# Side-chain preferences of a minibinder against a carboxymuconolactone decarboxylase family protein

The binder covered a largely helical surface of a bacterial carboxymuconolactone decarboxylase family protein, with a nonpolar centre and polar, charged edges. No binder described here was made or assayed, so structures and binding effects alike are predictions.

Target sequence: MNGNLSEIQAELIAIGAAVAAGCEPCLRTHVRQARAIGLTDAELRMAVAVARKVKETPARLILEAAERLLAQGTESPAPPSESGCCG

Starting binder, 94 residues: SSIEELEKEIEKLFEEFMKLVATEDPKNEEKVIKTFEKALEKTFKLLEKVDKAEEKMSREELIKYTVLGVVILVNIVEAFETYLIIIAAKKAAS

The binder's third helix lay along target residues from Gln9 to Ala20 and from Glu43 to Val54, while its first helix reached from Val54 to Leu61. Each round introduced substitutions into the parent sequence, meaning the best binder so far, and was compared with it. Variants were carried forward only where stated.

## The first helix and the central surface

In round 1, modelling placed p.Phe14His below the parent sequence. Binder Phe14 had rested on target Val54, Thr57 and Pro58, whereas the variant could not be positioned reliably. A smaller, more polar ring probably suited this nonpolar patch less well.

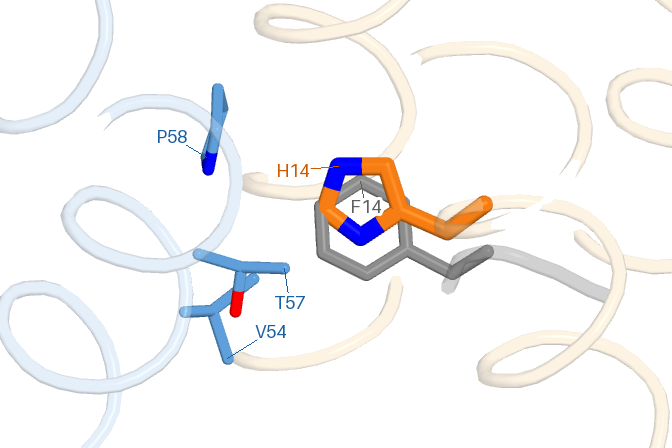
Binder p.Phe14His beside target Val54, Thr57 and Pro58, with the old side chain gray, the new one orange and target residues blue. These views use one predicted model apiece and draw its polar contacts as dashes; the discussion ignores those that don't recur across predictions.

Round 2 classified p.Phe14Leu + p.Met18Phe + p.Leu62Val + p.Ile63Met as strongly affinity-reducing in prediction. Besides Phe14, it replaced Met18, which lay on target Pro58 and Leu61; Leu62, on Gln9; and Ile63, on Leu12, Glu43, Met46 and Ala47. No dependable complex emerged, suggesting that shape mattered as well as hydrophobicity.

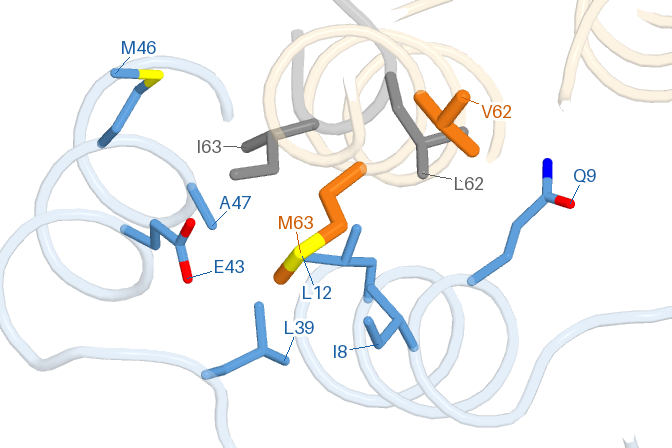
Binder p.Ile63Met + p.Leu62Val, overlaid on the earlier pose, near target Gln9, Leu12, Glu43, Met46 and Ala47.

With p.Val71Ala in round 3, the predicted interaction was greatly reinforced, and this variant became the parent sequence. Valine had touched target Gly16, Ala20, Ala51 and Val54; alanine kept only Ala51 and Val54. Binder Asn75 gained contact with target Val54, while binder Phe14 left Pro58 and binder Thr66 lost its packing and hydrogen bond with Gln9. The branched valine may have crowded the target helices, with alanine allowing a closer fit.

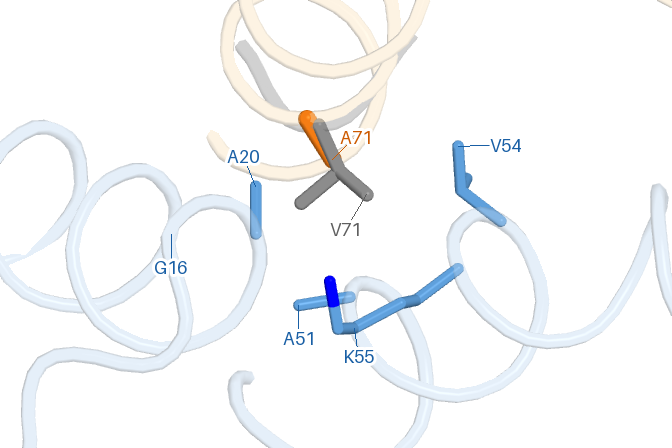
Binder p.Val71Ala among target Gly16, Ala20, Ala51 and Val54.

In round 4, the p.Met18Trp variant's predicted affinity decreased. Both side chains lay against target Pro58, so the larger ring found no new partner, and binder Asn75 lost target Val54. These small changes did not clearly explain the decline.

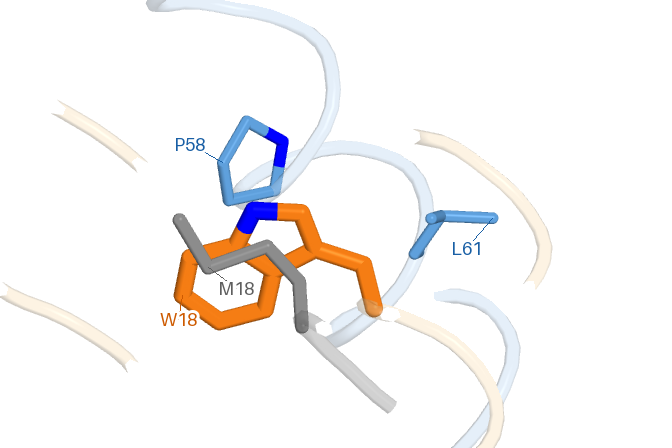
Binder p.Met18Trp beside target Pro58 and Leu61.

## The polar rim and neighbouring packing sites

Round 5 placed p.Asp51Tyr + p.Glu54Gln + p.Arg59Tyr + p.Glu78Val far below the parent sequence in predicted binding. Binder Asp51 had grazed target Gln9, Glu54 had grazed Ser6 and Gln9, and Glu78 had grazed Ala20. The variant's placement was uncertain. Tyrosine could not reproduce the salt bridge from binder Arg59 to target Glu43, a plausible but unisolated cause.

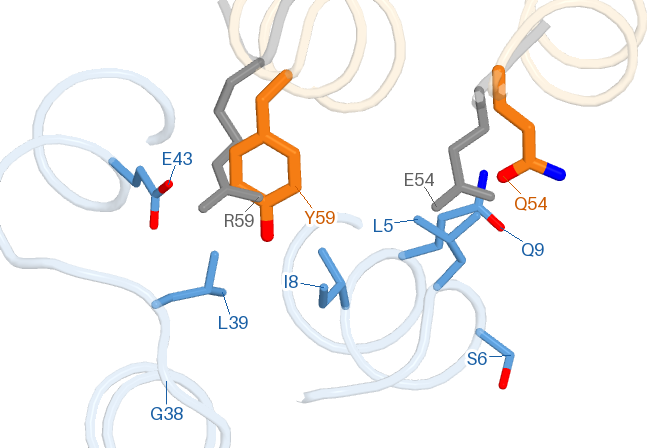
Binder p.Arg59Tyr + p.Glu54Gln near target Ser6, Gln9 and Glu43.

In round 6, p.Lys64Tyr was computed to be strongly affinity-reducing. Lysine had only brushed target Val50, whereas tyrosine packed against it. Binder Phe14 regained target Pro58, and binder Asn75 lost Val54. The contacts did not account for so large a decline.

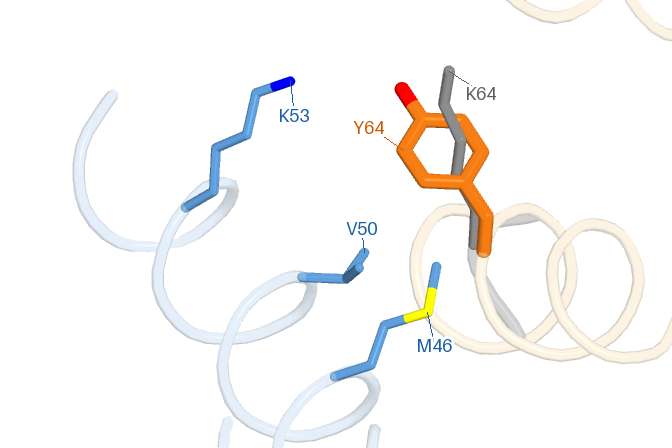
Binder p.Lys64Tyr near target Met46, Val50 and Lys53.

Under p.Phe14Met + p.Val50Ala + p.Glu54Lys + p.Ile63Ala in round 7, the modelled interaction was severely undermined, and no reliable arrangement was found. Binder Val50 and Glu54 had been marginal neighbours of target Gln9. Losing the Phe14 ring from target Val54 and Thr57, and Ile63's bulk from Leu12, Glu43, Met46 and Ala47, probably mattered more.

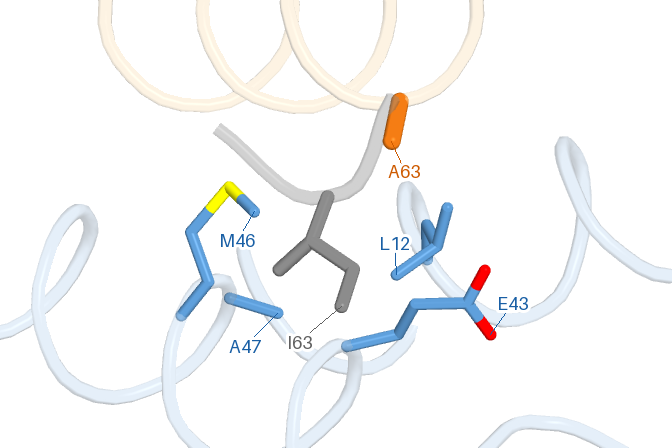
Binder p.Ile63Ala facing target Leu12, Glu43, Met46 and Ala47.

In round 8, expected affinity fell sharply for p.Phe14Trp + p.Lys19Phe + p.Glu54Asp + p.Ile72Thr. Binder Phe14 and Ile72 had both covered target Val54, and binder Lys19 had lain along Leu61. A bulkier ring and a polar threonine may have disturbed the packing around Val54, although no trustworthy complex was available to show this.

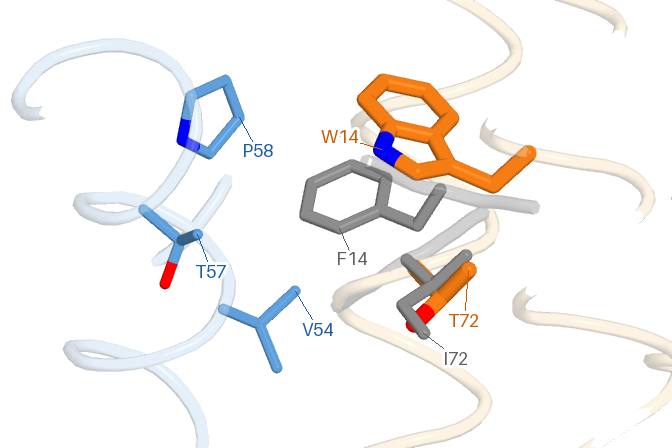
Binder p.Phe14Trp + p.Ile72Thr around target Val54, Thr57 and Pro58.

Modelling in round 9 put p.Glu15Gln + p.Glu54Leu + p.Leu68Gln + p.Val74Glu far below the parent sequence, with no settled binding mode. The set removed the charge that paired binder Glu15 with target Arg60 and made Leu68 polar at the edge of target Val50 and Val54. It also introduced a carboxylate where Val74 had met target Ala17 and Ala20. Any of these could have contributed.

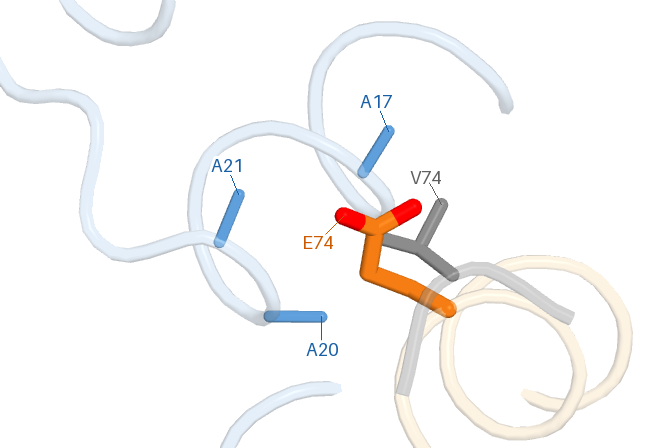
Binder p.Val74Glu facing target Ala17, Ala20 and Ala21.

Round 10 revisited p.Phe14His, now alongside Ala71, and classed it as strongly affinity-reducing in prediction. Phenylalanine had covered target Val54 and Thr57; histidine again left the binder's position unresolved, supporting a preference for a nonpolar ring.

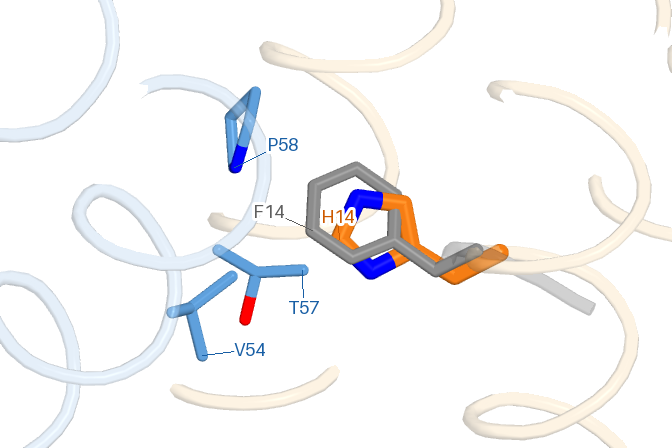
Binder p.Phe14His near target Val54, Thr57 and Pro58.

## The periphery of the interface

Owing to p.Thr82Glu in round 11, the predicted interaction was reinforced, and the variant became the parent sequence. Neither residue at this third-helix position touched the target consistently, so contacts offered no explanation. Glutamate's greater helix propensity may have helped indirectly.

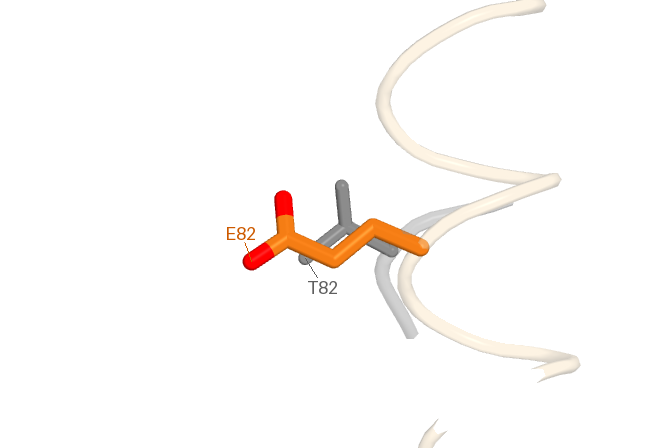
Binder p.Thr82Glu, with no target residue near enough to be drawn.

In round 12, the computed affinity of p.Phe14Ile + p.Glu54His + p.Arg59Asn + p.Lys64Leu decreased greatly, and the complex was poorly defined. Binder Glu54 had by then rested on target Leu5, while Lys64 still only skirted Val50. Loss of the ring over target Val54 and Thr57 and of the salt bridge to Glu43 offered likely, though inseparable, explanations.

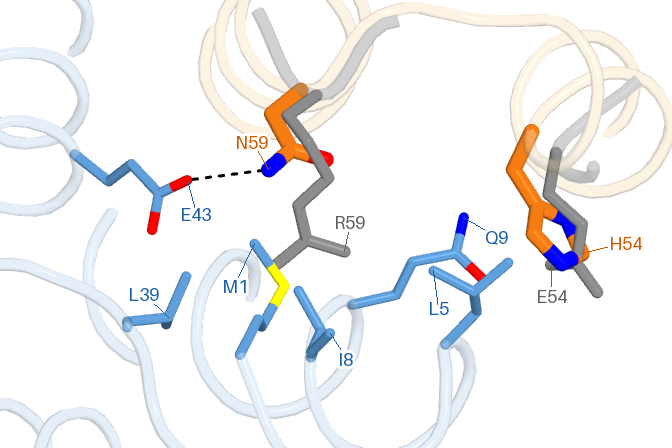
Binder p.Arg59Asn + p.Glu54His near target Leu5, Gln9 and Glu43.

Round 13 placed p.Thr35Ile about level with the parent sequence in predicted binding, and it was not retained. This second-helix position made no lasting target contact with either side chain, consistent with its indifference to the change.

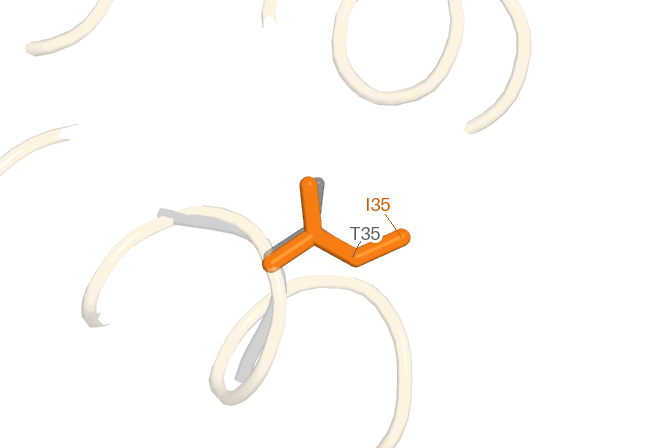
Binder p.Thr35Ile, with no target residue within drawing range.

In round 14, p.Glu54Trp + p.Glu60Phe + p.Leu62Arg + p.Ile63Met was predicted to be strongly affinity-reducing. Binder Trp54 added target Gln9 to its Leu5 contact, Phe60 stayed on Met46, and Met63 kept all of isoleucine's partners. However, Arg62 gave up leucine's packing on target Gln9 and merely skimmed Leu5 and Leu12, while binder Thr66 lost Ile13. A charge beside these nonpolar residues may have loosened the fit.

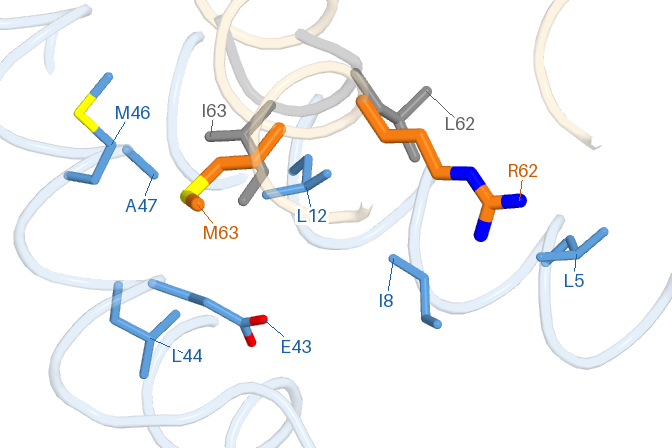
Binder p.Ile63Met + p.Leu62Arg near target Leu5, Leu12, Glu43, Met46 and Ala47.

## The Pro58 edge and the Gly16 face of the target

With p.Met18Pro in round 15, the modelled interaction was badly undermined. Proline lost methionine's contact with target Pro58. The salt bridge from binder Glu15 to target Arg60 also disappeared, as did the contacts of binder Lys19 with Leu61 and binder Val70 with Gly16. Lacking a backbone amide hydrogen, proline probably distorted the first helix.

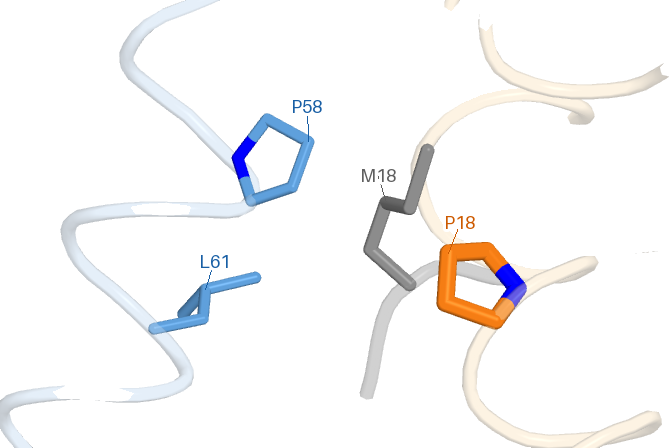
Binder p.Met18Pro beside target Pro58 and Leu61.

In round 16, predicted affinity increased for p.Met18Trp + p.Asp51Asn + p.Lys64Tyr + p.Val70Ala, which became the parent sequence. Binder Trp18 kept target Pro58. Where aspartate had only grazed target Gln9, binder Asn51 formed hydrogen bonds to it and to the Asn4 backbone. Binder Tyr64 packed on target Val50 and now hydrogen-bonded to Lys53. Binder Ala70 retained target Ile13 and Gly16 but released Ala17. Elsewhere, binder Thr66 regained target Gln9, Ala71 regained Gly16, and Asn75 lost Val54.

Trp18 and Tyr64 had each been unfavourable alone in an earlier parent sequence, so their effects may have depended on context. The smaller Ala70 might have let the helix settle while Asn51 secured the rim, but no single substitution could be credited.

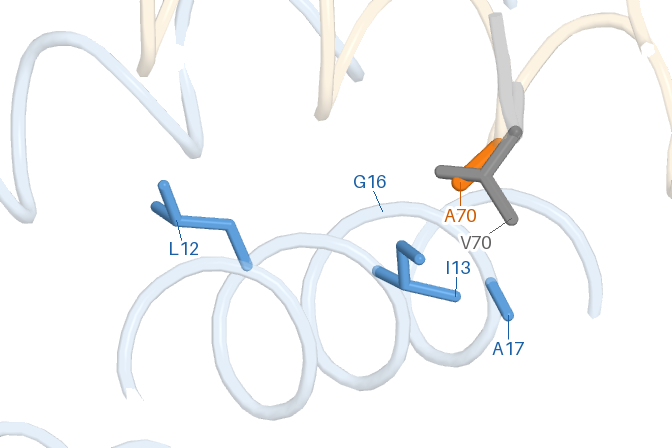
Binder p.Val70Ala against target Leu12, Ile13, Gly16 and Ala17.

In round 17, modelling ranked p.Phe14Gln + p.Glu15Gln + p.Glu60Leu + p.Ala70Arg far below the parent sequence and gave no credible complex. The set removed the ring on target Val54 and Thr57, the charge pairing with Arg60, and the glutamate on Met46. Arginine was also probably too large and polar for alanine's place against target Ile13 and Gly16.

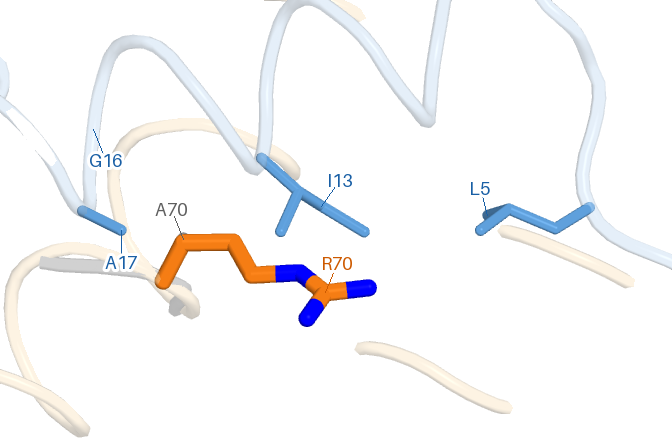
Binder p.Ala70Arg, overlaid on the earlier pose, near target Ile13, Gly16 and Ala17.

## The interface as a whole

The best design was that of round 16, carrying p.Met18Trp + p.Asp51Asn + p.Lys64Tyr + p.Val70Ala + p.Val71Ala + p.Thr82Glu. It was predicted to bind far better than the starting binder, with a confidently modelled interface.

Final binder: SSIEELEKEIEKLFEEFWKLVATEDPKNEEKVIKTFEKALEKTFKLLEKVNKAEEKMSREELIYYTVLGAAILVNIVEAFEEYLIIIAAKKAAS

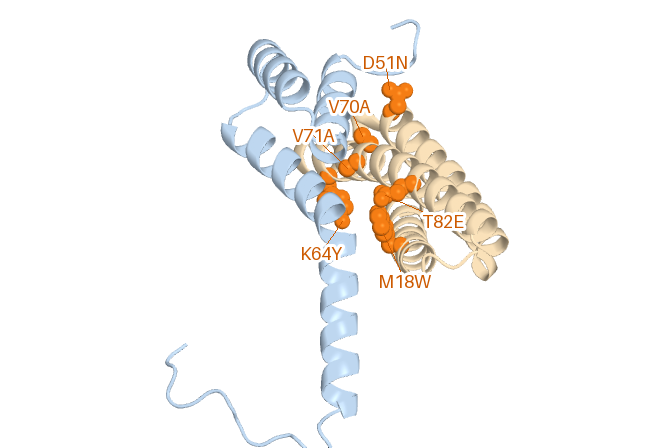
The whole final complex, with the target pale blue, the binder pale orange and side chains differing from the start as orange spheres.

The predictions favoured small nonpolar side chains opposite target Gly16 and Ala51, most clearly alanine at binder position 71 and, less certainly, at 70. Around these, binder Ile63 and Val67 covered target Leu12 and Ala47, Ile72 met Val54, and Val74 met Ala17, Ala20 and Ala21. Phenylalanine was preferred at binder position 14, over target Val54 and Thr57: every variant replacing it fared worse, though only histidine was tried alone.

At the rim, the favoured design paired binder Glu11, Glu15 and Arg59 with target Lys53, Arg60 and Glu43, respectively. Binder Asn51, Glu54 and Tyr64 supplied hydrogen bonds, and Glu82 helped without steady contact. The predictions argued against proline at binder position 18 and against adding Trp18 or Tyr64 in isolation. On the weaker evidence of combined substitutions, they also disfavoured removing the salt bridges to target Arg60 and Glu43, or placing charges at binder positions 62, 70 and 74.